The target is the large ribosomal subunit protein eL14 from Hyperthermus butylicus. The site on it combines strand residues with neighbouring loops, a helix residue and both ends of the chain. The binder is a nanobody, numbered sequentially along its chain rather than by an antibody scheme.

Target sequence: MPAIEVGRLCVKTRGREAGRKCVIVEIIDDNFVLITGPKDVSGVKRRRANINHIEVLPEKINIQPGASDEEVKKALEEAGLLDFMRERVRIELKPGLL

Starting nanobody: QLQLVESGGGLVQAGGSLRLSCTASGSVKSMGWFRQGPGKEREFVAVIYLLLNLTYYVDSVKGRFTISRDNAKNTLYLQMNSLKSEDTAVYYCAARSRRKANTDYWGKGTRVTVSS

The two are predicted to dock like this:
Amino acid sequence: MPAIEVGRLCVKTRGREAGRKCVIVEIIDDNFVLITGPKDVSGVKRRRANINHIEVLPEKINIQPGASDEEVKKALEEAGLLDFMRERVRIELKPGLL
Amino acid sequence: QLQLVESGGGLVQAGGSLRLSCTASGSVKSMGWFRQGPGKEREFVAVIYLLLNLTYYVDSVKGRFTISRDNAKNTLYLQMNSLKSEDTAVYYCAARSRRKANTDYWGKGTRVTVSS
Repeated sequence: MPAIEVGRLCVKTRGREAGRKCVIVEIIDDNFVLITGPKDVSGVKRRRANINHIEVLPEKINIQPGASDEEVKKALEEAGLLDFMRERVRIELKPGLL
Repeated sequence: QLQLVESGGGLVQAGGSLRLSCTASGSVKSMGWFRQGPGKEREFVAVIYLLLNLTYYVDSVKGRFTISRDNAKNTLYLQMNSLKSEDTAVYYCAARSRRKANTDYWGKGTRVTVSS
């Protein structure tokens, strides 16, 4: 399964931004990470996120911990992932198992 | 504790087909298949993200393997077609729990042997 680590792509699963994609830019602790879309890419602001409110994807980019939004955007562009990041995932409101 | 029960492994001739099943005992965010061939490290095969309705495959199985899910039965399937000797492995079902996002759960595995 994909690891929670710096540069990992993910999808927000809760709140108004549910379905929007983001990048993990820093591991804060066992429960929280720092994420960014960046805002001008996927609409997700740079902020702390609970790991239970994101779903990690197999995609990963090479960035340093704490990378700026501009550095993240450049790395996404170099990896050809800007359009992927802009596409919002449709979240299943009633997952088949709950 | 989340439990995963695999079935469907066996002996099959090259070019043949086999369908693996995995039943989960509780709520999961994603489920997938990994495999470990003789003398090799465990490798990713396929995953389905239930909340996102997304699937991913390792390149070597694309077009031959299909991951799917029966939500009512909480059962994951792996349809394996056009099997090759290189697909010989113990296949493990894996899941990430909805309740514990950093914890991966593993089945005991089911053996698949592809003979020529």

All structures and effects described here come from computational prediction, not measurement. Each candidate is made from and compared with the template, the best design so far.

## Candidate 1: L50R + R96L

Binder Leu50, in CDR2, only grazes target Glu92. Binder Arg96, in CDR3, lies against target Met1 and hydrogen-bonds to the Pro2 backbone. Replacing both greatly reduces predicted binding, and the template is retained. The complex cannot be modelled reliably, so new contacts are unknown. Leucine cannot make the arginine's hydrogen bond, a possible cause, but neither substitution is isolated.

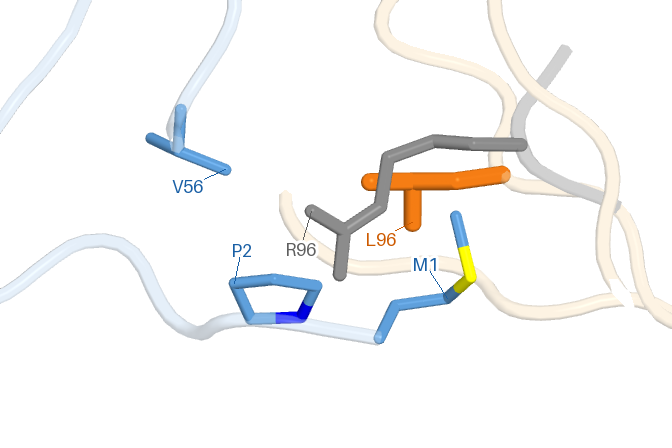
R96L beside target Met1, Pro2 and Val56, with the old side chain gray, the new one orange and target residues blue. These views use one predicted model apiece and draw its polar contacts as dashes; some don't hold up in repeat predictions, and the text doesn't count them.

## Candidate 2: Y56K + R96F

Binder Tyr56 contacts target Pro58 and hydrogen-bonds to Glu59, while binder Arg96 holds the target's N-terminus. This pair is expected to hurt severely and is discarded. No dependable binding arrangement emerges. Losing Arg96 is common to both candidates so far, although removing the tyrosine ring may also matter.

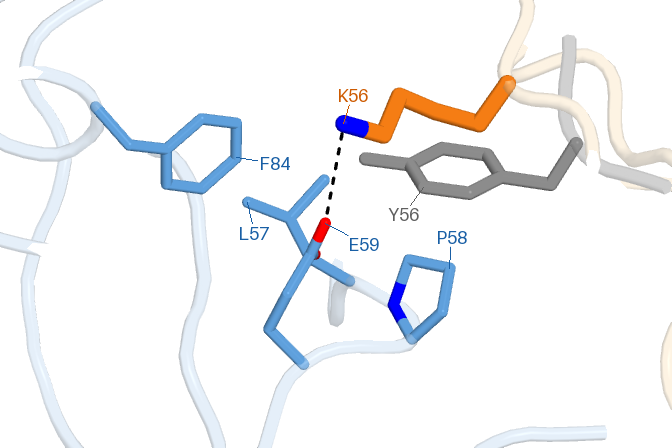
Y56K with target Leu57, Pro58, Glu59 and Phe84.

## Candidate 3: L51N

In CDR2, Leu51 touches target Thr13, Ile91 and Pro95, and its backbone pairs with that of Glu92. Asparagine probably reduces predicted binding, so leucine stays. The backbone hydrogen bond survives, but the three side-chain contacts disappear, as does binder Tyr56's bond to target Glu59. A small polar amide seems a poor match for this largely nonpolar patch.

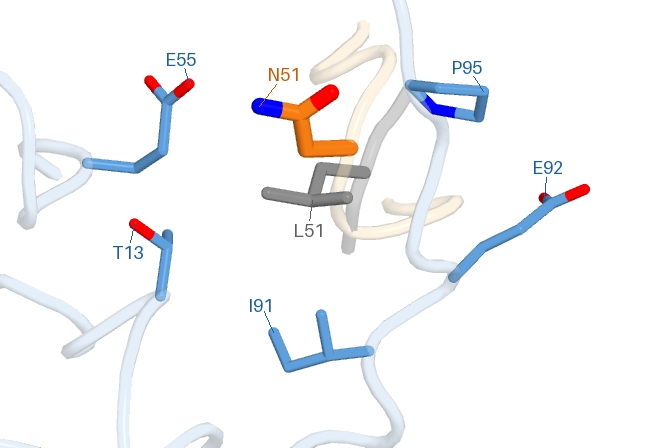
L51N among target Thr13, Glu55, Ile91, Glu92 and Pro95.

## Candidate 4: S30N + R98L

Ser30, in CDR1, makes marginal contact with target Met1, and Arg98, in CDR3, rests against target Leu98. Predicted binding is essentially unchanged, and neither substitution is adopted. The new Asn30 meets target Met1 and hydrogen-bonds to Glu55, while the new leucine touches target Leu97. Losses elsewhere, including binder Phe34's contact with target Met1, may offset these gains.

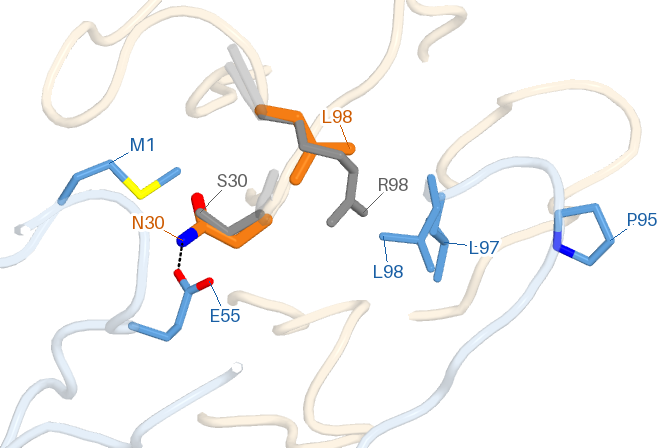
S30N + R98L with target Met1, Glu55, Pro95, Leu97 and Leu98.

## Candidate 5: K29R + Y49R

Binder Lys29 lies against target Glu55. Binder Tyr49 covers target Val56, Leu57 and Pro58 and hydrogen-bonds to the Val56 backbone. With arginine at both positions, predicted binding falls sharply and the template stands. There is no trustworthy model of the complex to inspect. A flexible, charged side chain plausibly cannot replace the ring on this nonpolar stretch, but this pair alone does not separate the two effects.

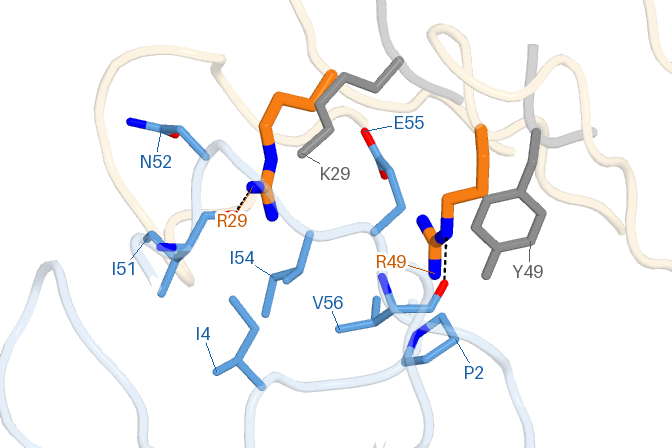
K29R + Y49R near target Ile51, Asn52, Ile54, Glu55 and Val56.

## Candidate 6: Y56F + R96I

Both original side chains make hydrogen bonds, binder Tyr56 to target Glu59 and binder Arg96 to the target's Pro2 backbone. The substitutions are expected to hurt and are dropped. Phe56 contacts target Leu57, Pro58, Glu59 and Phe84, and Ile96 still reaches target Met1, but both hydrogen bonds are gone. Binder Leu51 also loses its backbone pairing with target Glu92. Broader nonpolar contact apparently does not compensate for the missing polar links.

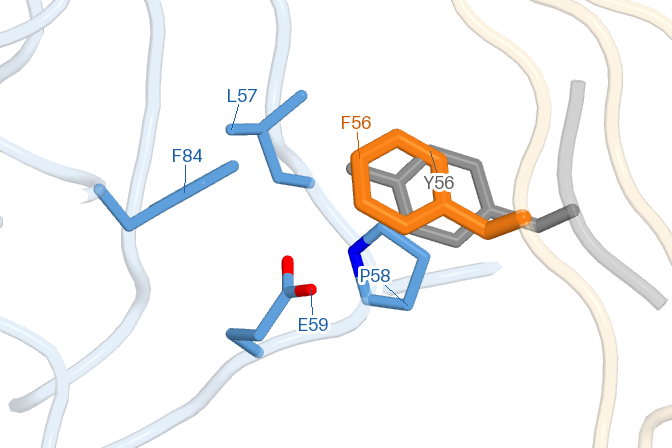
Y56F with target Leu57, Pro58, Glu59 and Phe84.

## Candidate 7: L50Y

Binder Leu50, which scarcely reaches target Glu92, becomes a larger aromatic residue. The expected effect is neutral, and the template keeps leucine. Tyr50 and binder Val28 both engage target Leu98, but binder Tyr49 loses packing against target Val56 and Leu57. Contact at the target's tail may simply be traded for contact along its strand.

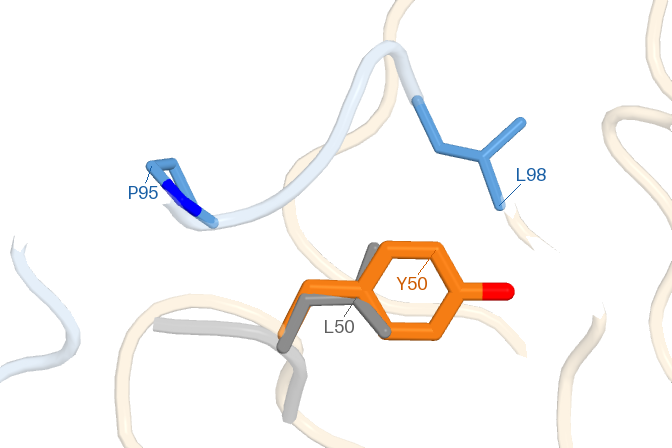
L50Y beside target Pro95 and Leu98.

## Candidate 8: R98L

Binder Arg98, which touches the target's terminal Leu98, is now replaced alone. Predicted binding stays about level, and the substitution is not carried forward. The leucine contacts target Leu97 and Leu98, while binder Leu51 exchanges its contacts with target Ile91, Glu92 and Pro95 for those same tail residues. Together with candidate 4, this suggests that the charge at binder position 98 is dispensable.

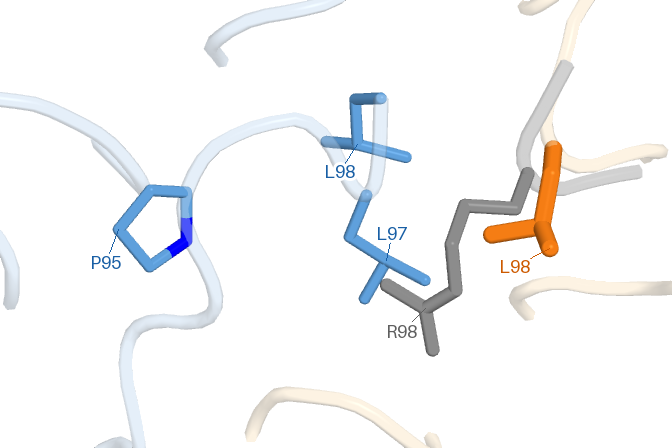
R98L beside target Pro95, Leu97 and Leu98.

## Candidate 9: L50R + L52I

Of these CDR2 leucines, Leu50 only brushes target Glu92, whereas Leu52 sits against target Val11, Glu55 and Val89. Predicted binding is improved, and this candidate becomes the template. Ile52 keeps the same partners, Arg50 reaches target Pro95 and Leu98, and binder Asn53 gains a backbone pairing with target Arg90. Arginine's length may suit the tail, and branched isoleucine may steady the loop, but the credit cannot be divided. The presence of L50R here makes R96L the likelier problem in candidate 1.

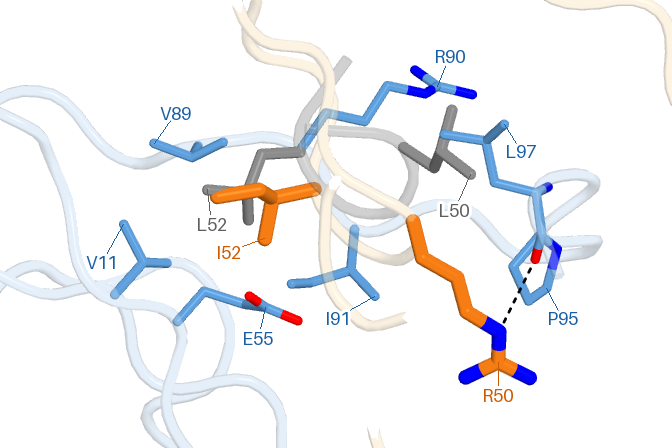
L50R + L52I with target Val11, Glu55, Val89, Arg90 and Pro95.

## Candidate 10: L54Y

Binder Leu54, toward the end of CDR2, contacts target Val89. Tyrosine here is expected to help greatly and joins the template. It lies against target Leu57 and the helix residue Phe84, and hydrogen-bonds to Glu59, which loses its bond to binder Tyr56. The likely advantage is that one side chain supplies both a ring for the hydrophobic patch and a hydroxyl for the adjacent carboxylate.

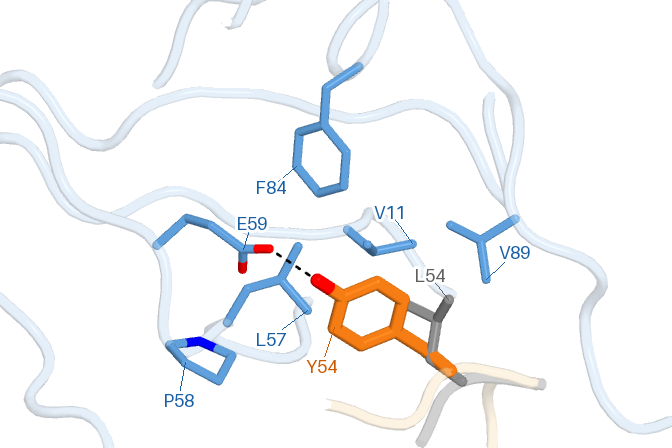
L54Y among target Leu57, Glu59, Phe84 and Val89.

## Candidate 11: K29R

In the current template, binder Lys29 touches target Glu55 and hydrogen-bonds to the backbones of Ile51 and Ile54. Arginine slightly improves predicted binding and is kept. It preserves those contacts and adds a hydrogen bond to target Asn52 and a salt bridge with Glu55, probably because its guanidinium group can serve more acceptors at once. This points to Y49R as the damaging substitution in candidate 5.

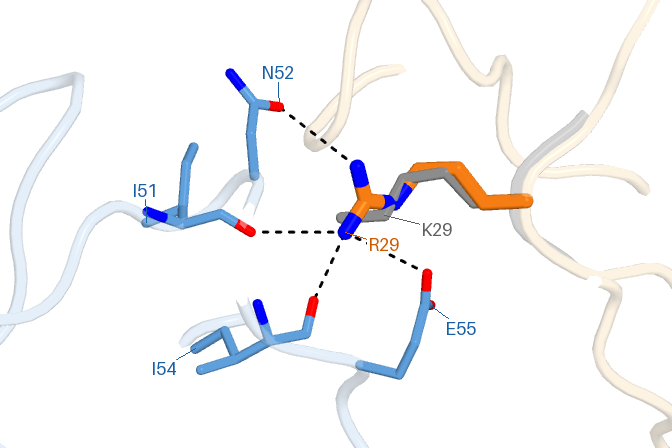
K29R with target Ile51, Asn52, Ile54 and Glu55.

## Candidate 12: G32R

Gly32, in the binder framework just after CDR1, has minimal contact with target Met1. Introducing arginine strongly reduces predicted binding, so glycine remains. Arg32 touches target Met1 and Pro2, but binder Arg29 loses its bond to target Ile51, and binder Val28 leaves target Leu98. A bulky charged group may crowd the space around the target's N-terminus and disturb nearby contacts.

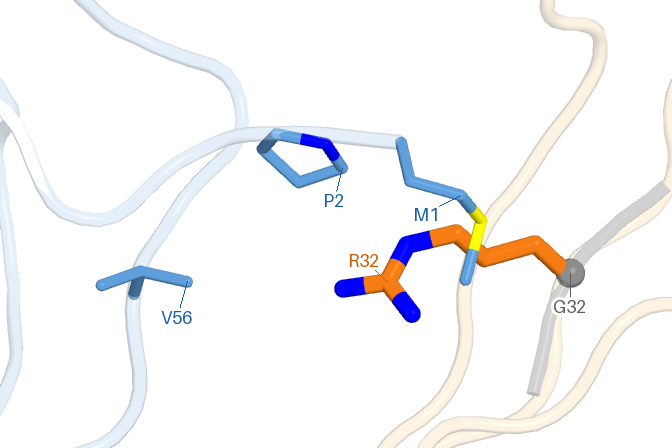
G32R beside target Met1, Pro2 and Val56.

## Candidate 13: S30Y + Y54K

Binder Ser30 is only just in reach of target Met1, while binder Tyr54 spans target Leu57, Phe84 and Glu59. A large loss of binding is predicted, and the pair is rejected. The nanobody can no longer be placed with confidence. Given candidate 10, removal of Tyr54 is a likely cause, though added bulk at position 30 could contribute.

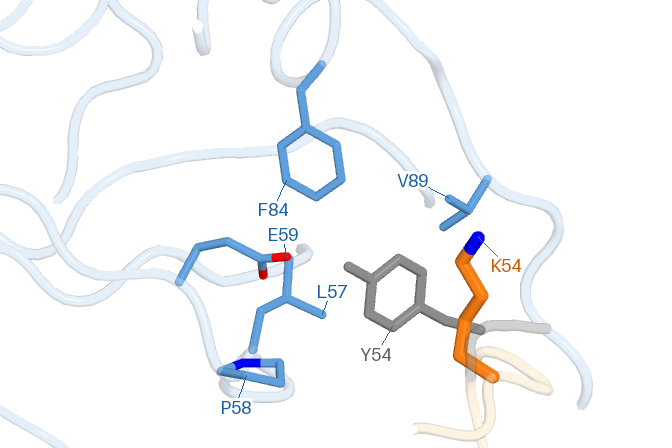
Y54K among target Leu57, Pro58, Glu59, Phe84 and Val89.

## Candidate 14: Y49I

Binder Tyr49 now runs along target Glu55, Val56 and Leu57, still hydrogen-bonded to the Val56 backbone. Isoleucine is expected to hurt badly, and tyrosine is retained. Of those partners, Ile49 touches only Glu55, and the nanobody shifts on the target. Hydrophobicity alone appears insufficient: the ring's reach and its hydroxyl probably position the binder, consistent with candidate 5.

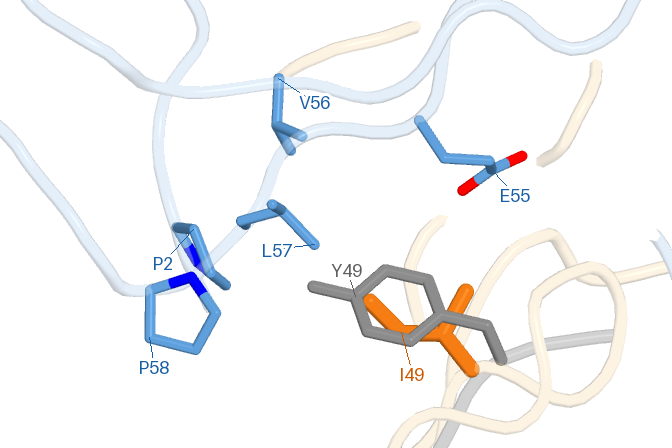
Y49I with target Pro2, Glu55, Val56, Leu57 and Pro58.

## Candidate 15: S30M + A95D

Binder Ser30 and Ala95, the latter at the base of CDR3, each make only glancing contact with target Met1. Predicted binding is reduced, and the template is unaltered. Met30 gains contact with target Met1, Pro2 and Val56, while Asp95 remains marginal and binder Arg29 loses its bond to target Ile51. The contacts do not clearly explain the result. Crowding by methionine and a poorly accommodated aspartate charge are both possible.

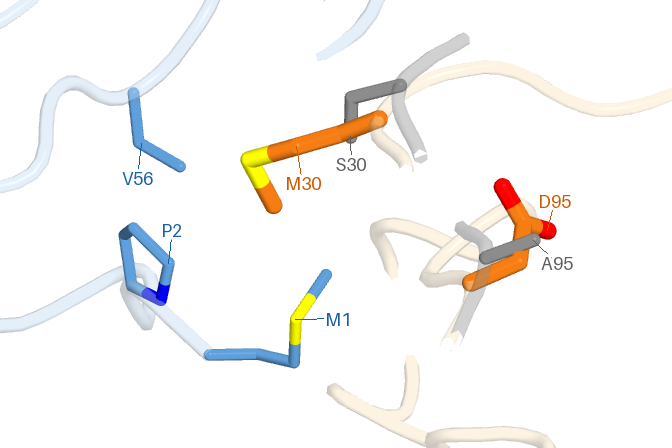
S30M + A95D beside target Met1, Pro2 and Val56.

## Final design and target preferences

The best design is candidate 11, which carries K29R + L50R + L52I + L54Y. Its interface is modelled with confidence, and its predicted binding is greatly improved over the start.

Final sequence: QLQLVESGGGLVQAGGSLRLSCTASGSVRSMGWFRQGPGKEREFVAVIYRLINYTYYVDSVKGRFTISRDNAKNTLYLQMNSLKSEDTAVYYCAARSRRKANTDYWGKGTRVTVSS

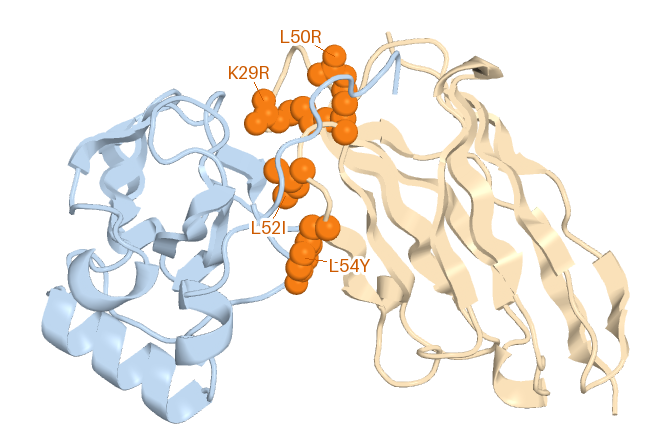
The final complex, with the target pale blue, the binder pale orange and side chains that differ from the start as orange spheres.

The predictions favor tyrosines at binder positions 49 and 54, each combining ring contact with a hydrogen bond along the target's Glu55–Glu59 stretch. Arginine is slightly preferred to lysine at position 29, facing target Glu55 and nearby backbone carbonyls. In CDR2, Arg50 and Ile52 are favored as a pair, one reaching the target's tail and the other covering its Val11 and Val89, and position 51 is probably best left as leucine. Binder Arg96 appears worth keeping at the target's N-terminus, although it is only ever replaced alongside another residue.

The predictions argue against removing either tyrosine, placing a large charged residue at position 32, or combining Met30 with Asp95. Extra contacts alone are a poor guide, since several candidates gain them while giving up others, with no expected benefit.